# Mutating a nanobody against GreA

The target is transcription elongation factor GreA from Actinomycetota: MSETPEATWLTQEAYDRLASELEYLLTVARQDIAKKIQEAREEGDLKENGGYHAAKEEQGKIEARAARLENILANAVVGEARESNGVVEQGTVIKLTMNGSEMEFLLGSAEIAEGSDIEVYSPDSPIGTAIMGAKVGDTVSFFAPNGKEREIKILEVKNFLG

The starting nanobody: QVQLQESGGGLVQAGGSLRLSCAASGSTFSIQEGTWYRQAPGKQREWVATMIGEIWEDYASSVEGRFTLSRDNAKNTVYLQMNSLKPEDTAVYYCNLWIRGREYWGQGTQVTVSS

This is the structural model for those sequences.
Amino acid sequence: MSETPEATWLTQEAYDRLASELEYLLTVARQDIAKKIQEAREEGDLKENGGYHAAKEEQGKIEARAARLENILANAVVGEARESNGVVEQGTVIKLTMNGSEMEFLLGSAEIAEGSDIEVYSPDSPIGTAIMGAKVGDTVSFFAPNGKEREIKILEVKNFLG
Amino acid sequence: QVQLQESGGGLVQAGGSLRLSCAASGSTFSIQEGTWYRQAPGKQREWVATMIGEIWEDYASSVEGRFTLSRDNAKNTVYLQMNSLKPEDTAVYYCNLWIRGREYWGQGTQVTVSS
Repeated sequence: MSETPEATWLTQEAYDRLASELEYLLTVARQDIAKKIQEAREEGDLKENGGYHAAKEEQGKIEARAARLENILANAVVGEARESNGVVEQGTVIKLTMNGSEMEFLLGSAEIAEGSDIEVYSPDSPIGTAIMGAKVGDTVSFFAPNGKEREIKILEVKNFLG
Repeated sequence: QVQLQESGGGLVQAGGSLRLSCAASGSTFSIQEGTWYRQAPGKQREWVATMIGEIWEDYASSVEGRFTLSRDNAKNTVYLQMNSLKPEDTAVYYCNLWIRGREYWGQGTQVTVSS
């Protein structure tokens, strides 16, 4: 049975940014596109009005984005990026080795990383679930479904300052 | 926004080869993890192979040595090369990708291996 949507971890800064975007979409953007739709209708009977259809498409994008933001913000868990205590958790940047190679990524969501090129892995992904709760210096096991064990060594955990 | 296009399935004789493709469109971000699953009629979906980044690949014992994962980052595509196919490899194959911290599923492609 589908549960309540998984909470989206956000920093306060990310939350405020998304809330401001939502307010803009629900007020300014909504009003502006409604005006464009009206103006397209008033120029009206040309060519089945390609400008009208483009404006309706844009309106749909505005409404879809607003709905997504409402859902994200309603389900957000807002927290400060904690001073790193060396524990892998949502909102931290992890450096680890796996199979002799290093990886570095934010454990979190794309919304937190907006504007950054950092790689983002979900806490729910295979690697995310394997390392959650580990500490710097730990070697944790990653189990493939075939039962093969691979080792991951946590090298560094630090706050993401987005 | 992101869409997966699976292709490359079909009918093949035992001992033959196929290459499945799973192409992601609508994102500029790299594929982070890719997994193939398969499901034969009346059976549970089973894991076939997984890649993580460009540093890790693992395979189910039933396909190890015969199936190989690869990727083309320019096309944002993951491949499953299936060699030495057997009738028991007959199934619908599903692609599962993680891109920018989100999970996506393909719709499945049929592979049928005749004896």

The site includes the target's loop around Y121, the helical residue P126, and a strand surface bearing M98, F142, K148 and R150. Numbering is sequential along each chain, not an antibody scheme. All structures and binding effects here are a model's informed guesses, not measurements. Each mutant is compared with the template, the best design so far.

## CDR1 beside the target's Y121 and P126

The binder's E33 lies against the target's Y121 and P126 and hydrogen-bonds to S125. How does E33I affect the thermodynamic favourability of binding?

Prediction: it goes up. I33 gives up the hydrogen bond but touches both rings, which plausibly suit its hydrocarbon side chain better than a carboxylate. This mutant becomes the template.

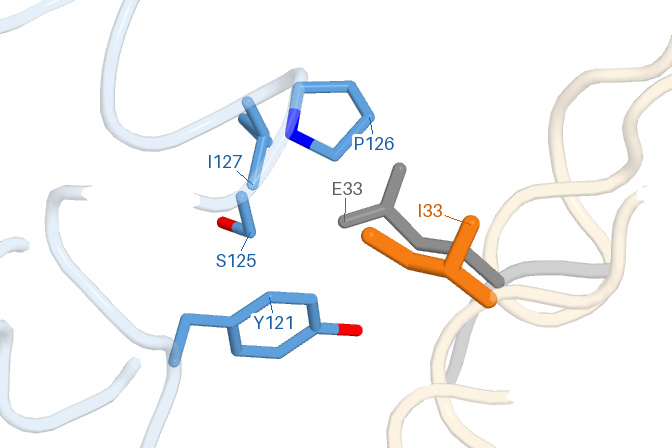
E33I, with the old side chain gray, the new one orange, and the target's Y121, S125, P126 and I127 blue. The close-ups each come from a single predicted structure, whose polar contacts are dashed; the text follows the consensus of the predictions, so the two can differ.

Now consider I33V, which shortens the side chain touching those rings. Is it worth it?

Prediction: probably not; binding falls sharply. V33 reaches P126 but not Y121, suggesting that fit matters beyond hydrophobicity. I33 stays.

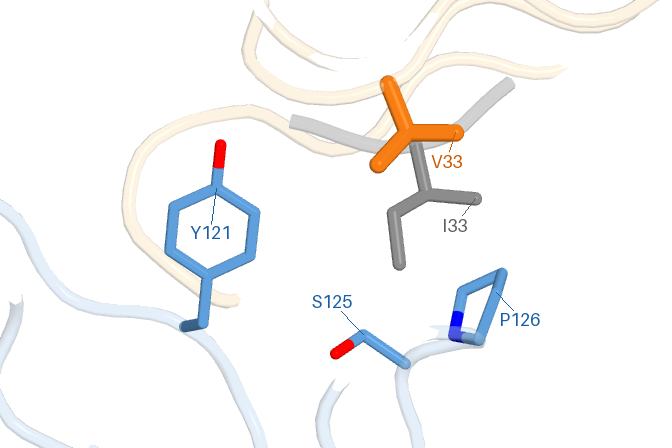
I33V with the target's Y121, S125 and P126.

## The edges of CDR3 and CDR2

The binder's R102 forms a salt bridge with the target's E111 but lies near its R65 and R68. Would R102S help or hurt?

Prediction: neither, really. S102 finds no lasting partner, while the binder's R100 gains contact with A110. Lost attraction and relieved repulsion may cancel. The template keeps R102.

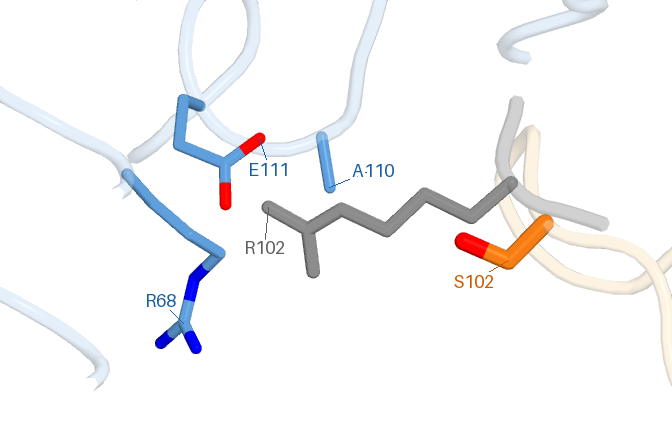
R102S with the target's R68, A110 and E111.

The binder's E57 has no consistent contact with the target. What does E57H do to binding?

Prediction: it goes down. H57 has none either, so the contacts offer no explanation. E57 stays.

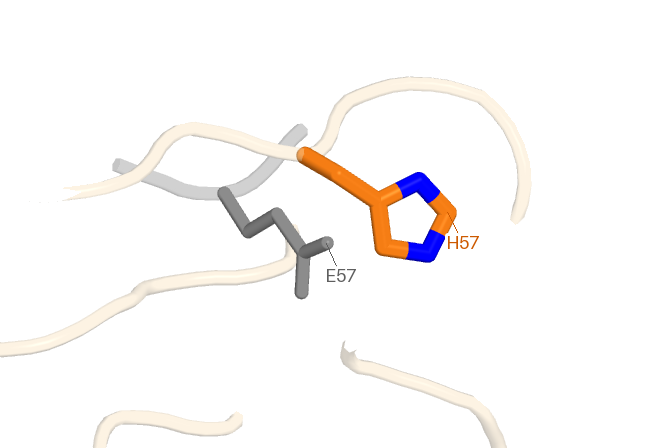
E57H, with no target residue close enough to draw.

## Around the target's Y121 loop

The binder's Q32 touches the target's Y121 and hydrogen-bonds to E119 and the V120 backbone. Is Q32G worth making?

Prediction: probably, yes; binding improves. The backbones of the binder's G32 and G53 now hydrogen-bond to Y121. Its I52 gains contact with Y121 and its R100 with A110, although I55 loses a backbone hydrogen bond to N99. Removing the side chain may let the loops settle closer around the tyrosine. Q32G joins the template.

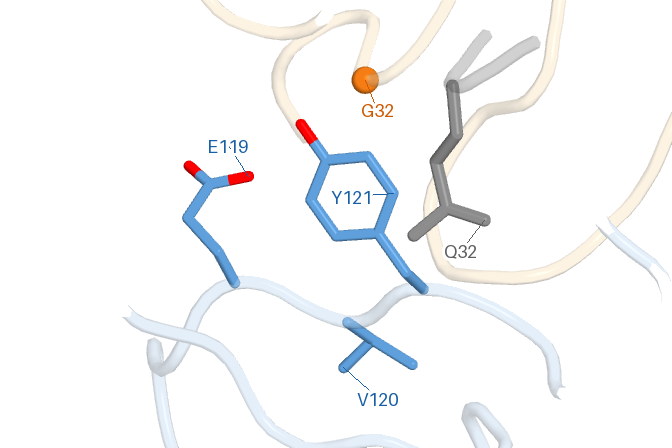
Q32G with the target's E119, V120 and Y121.

Would G53S, at the binder glycine whose backbone now bonds to Y121, help or hurt?

Prediction: it makes little difference. S53 touches the target's M103 and the I55 bond to N99 returns, but positions 52 and 53 both let go of Y121. This looks like an even trade, and G53 stays.

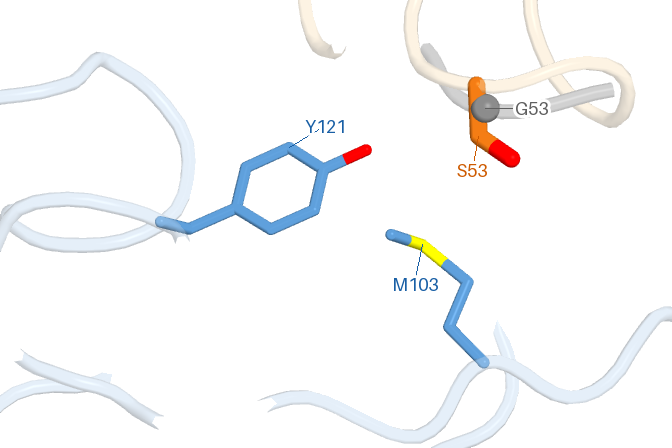
G53S with the target's M103 and Y121.

The binder's R100 rests against the target's A110 and V120 and hydrogen-bonds to the backbone of A113, S116 and I118. How does binding respond to R100F?

Prediction: it drops steeply, and the model cannot place the binder reliably. Arginine can donate hydrogen bonds to several backbone carbonyls at once. A phenyl ring cannot, which likely removes an anchor. R100 stays.

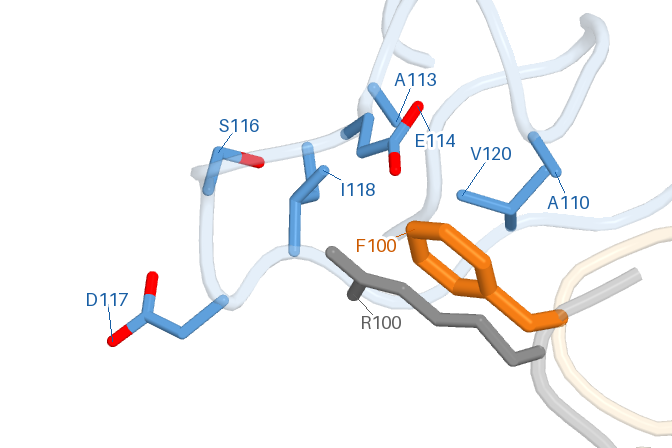
R100F with the target's A110, A113, S116, I118 and V120.

The binder's I52 nestles among the target's M98, M103, Y121, I127 and F142. Does I52M pay off?

Prediction: probably not; binding weakens. M52 keeps these neighbours except F142, and the G53 bond to Y121 disappears. Branched isoleucine may fill this hydrophobic patch better than flexible methionine. The template is unchanged.

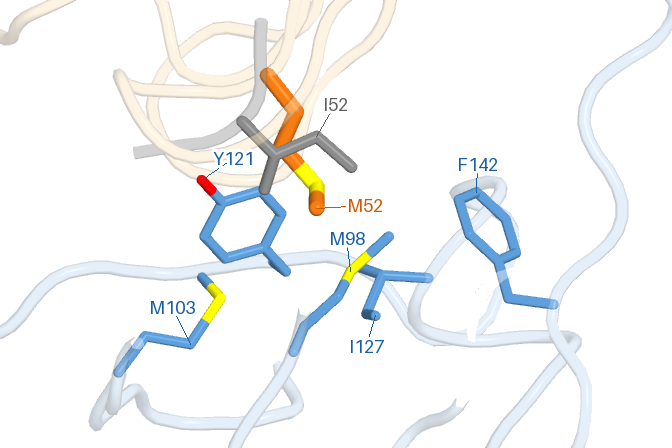
I52M with the target's M98, M103, Y121, I127 and F142.

Back to the binder's I33, against Y121 and P126. Would I33Y help or hurt?

Prediction: it hurts badly, leaving no dependable binding arrangement. The aromatic ring is probably too bulky for this space. I33 is retained.

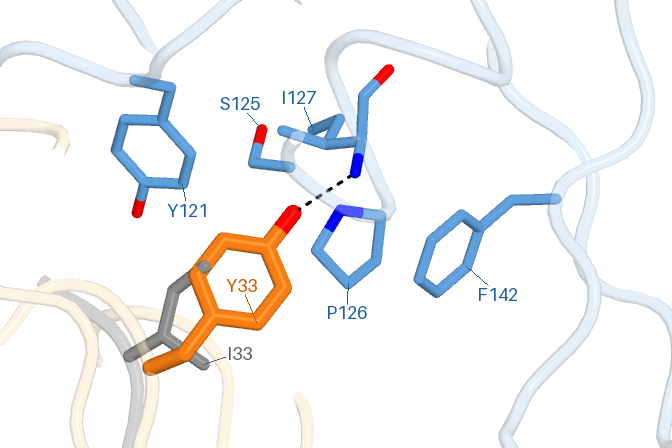
I33Y with the target's Y121, S125, P126, I127 and F142.

The binder's S30 only grazes the target's E119. How does S30I affect binding?

Prediction: it becomes less favourable. I30 also just brushes E119, so the contacts leave the decline unexplained. S30 stays.

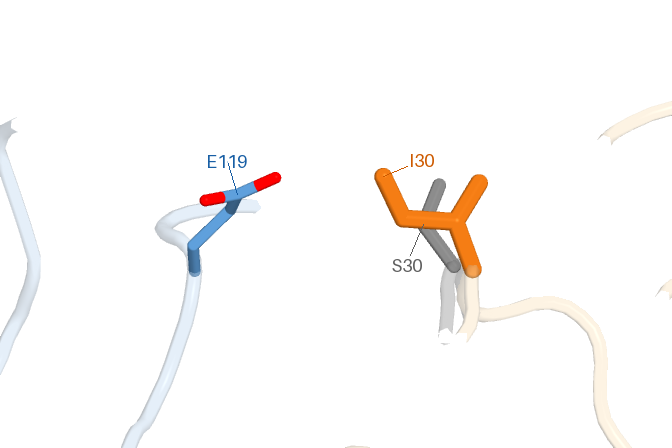
S30I with the target's E119.

## The strand surface and the neighbouring rings

The binder's W56 lies against the target's M98, F142 and R150. Is W56Y a worthwhile swap?

Prediction: probably, yes; a gain in binding is expected. Y56 keeps the same partners. The binder's I55 and Y59 gain backbone hydrogen bonds to N99 and K148 respectively, while I52 loses M103. The smaller ring may let CDR2 seat more comfortably. The template takes on W56Y.

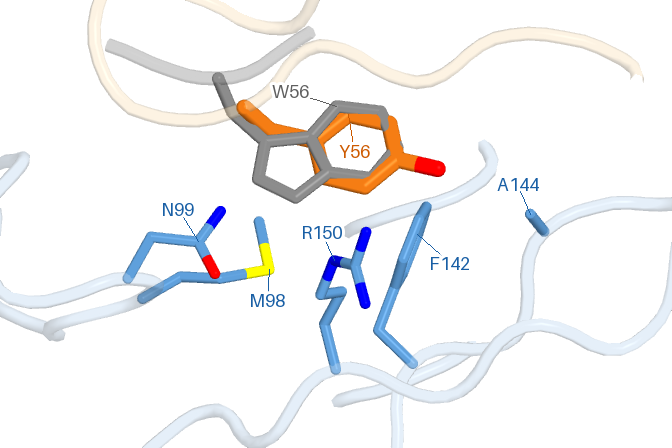
W56Y with the target's M98, N99, F142, A144 and R150.

Would I33D, putting a short acid where the binder meets Y121 and P126, help or hurt?

Prediction: it hurts. D33 touches only Y121. The binder's D58 gains A144, but I52 loses Y121 and Y59 its bond to K148. A carboxylate probably suits these rings poorly, though the contacts do not explain why valine costs more. I33 remains.

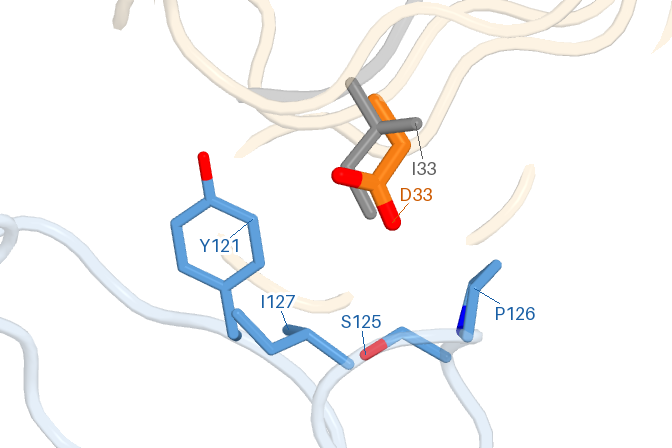
I33D with the target's Y121, S125, P126 and I127.

The binder's D58 forms salt bridges with the target's K148 and R150. What happens to binding with D58I?

Prediction: it goes down a long way. I58 touches A144 instead. The binder's I52 gains M103 and Y56 gains N99, but I55 loses M98 and N99, and Y59 loses K148. Hydrophobic contact apparently cannot replace the charge pairing. D58 stays.

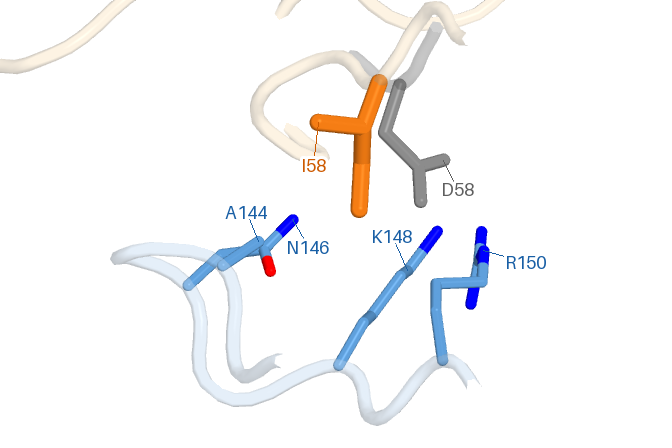
D58I with the target's A144, N146, K148 and R150.

Is D58F, trading those same salt bridges for an aromatic ring, worth it?

Prediction: probably not; binding falls heavily. F58 meets the target's F142, A144 and R150, but the binder shifts, with I52 losing I127 and I55 losing M98 and N99. Again the missing negative charge is the likely cause, and D58 is kept.

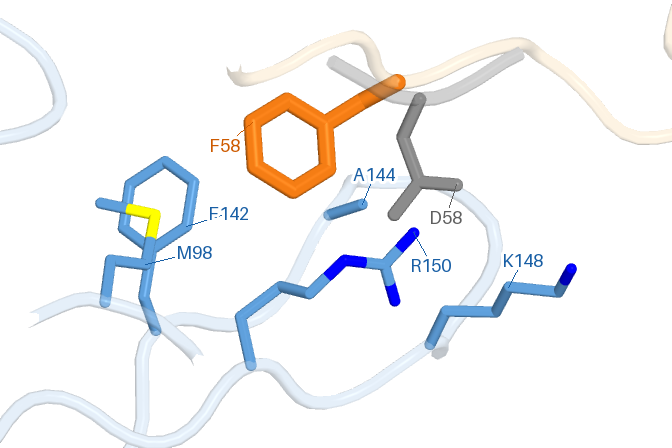
D58F with the target's F142, A144, K148 and R150.

## CDR1 at the target's E119 and Y121

The binder's G32 hydrogen-bonds to Y121 through its backbone. Would G32M help or hurt?

Prediction: it hurts greatly. M32 keeps that bond and adds side-chain contact with E119 and Y121, so lost contacts are not the explanation. Since glycine also outdoes glutamine, this spot may need its small size or backbone freedom. G32 stays.

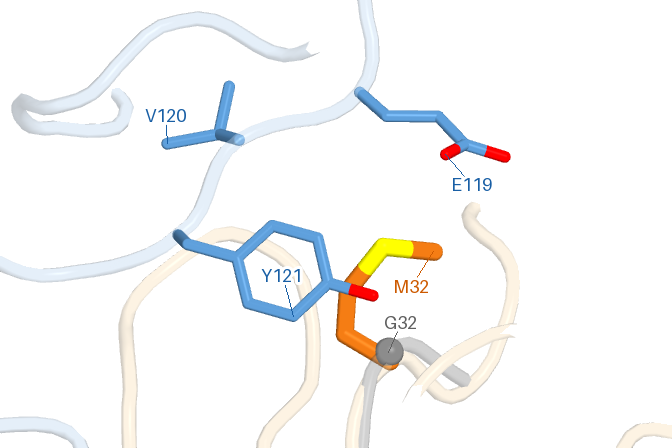
G32M with the target's E119, V120 and Y121.

## What GreA wants from a binder

The best design carries Q32G+E33I+W56Y. It has a confidently modelled interface and is predicted to bind far better than the start.

Its sequence: QVQLQESGGGLVQAGGSLRLSCAASGSTFSIGIGTWYRQAPGKQREWVATMIGEIYEDYASSVEGRFTLSRDNAKNTVYLQMNSLKPEDTAVYYCNLWIRGREYWGQGTQVTVSS

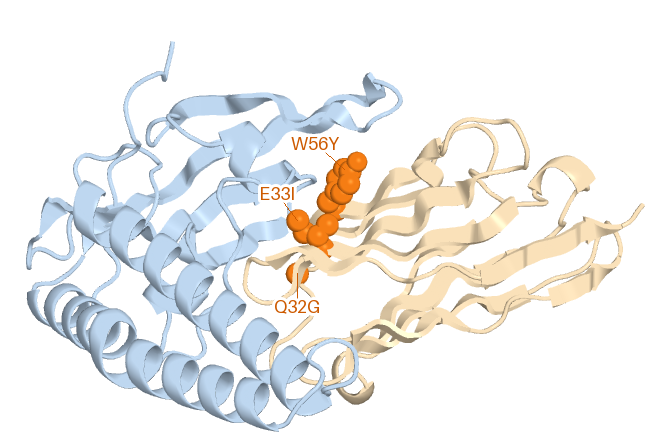
The final complex, with the target pale blue, the binder pale orange, and side chains that differ from the start as orange spheres.

Around the target's Y121, the predictions favor glycine at binder position 32, isoleucine at 33 against Y121 and P126, and isoleucine at 52 reaching I127 and F142. On the strand surface they favor tyrosine over tryptophan at 56, and aspartate at 58 facing K148 and R150. In CDR3 they favor arginine at 100, bonding to the target's backbone. The binder's W47, I55, Y59, E64 and W98 also make contacts but go untested.

The predictions argue against long side chains at 32, smaller, aromatic or acidic ones at 33, methionine at 52, and hydrophobic replacements for D58 or R100. Serine is tolerated at 53 and 102, whereas S30I and E57H warn that even positions with little or no contact can carry a predicted cost.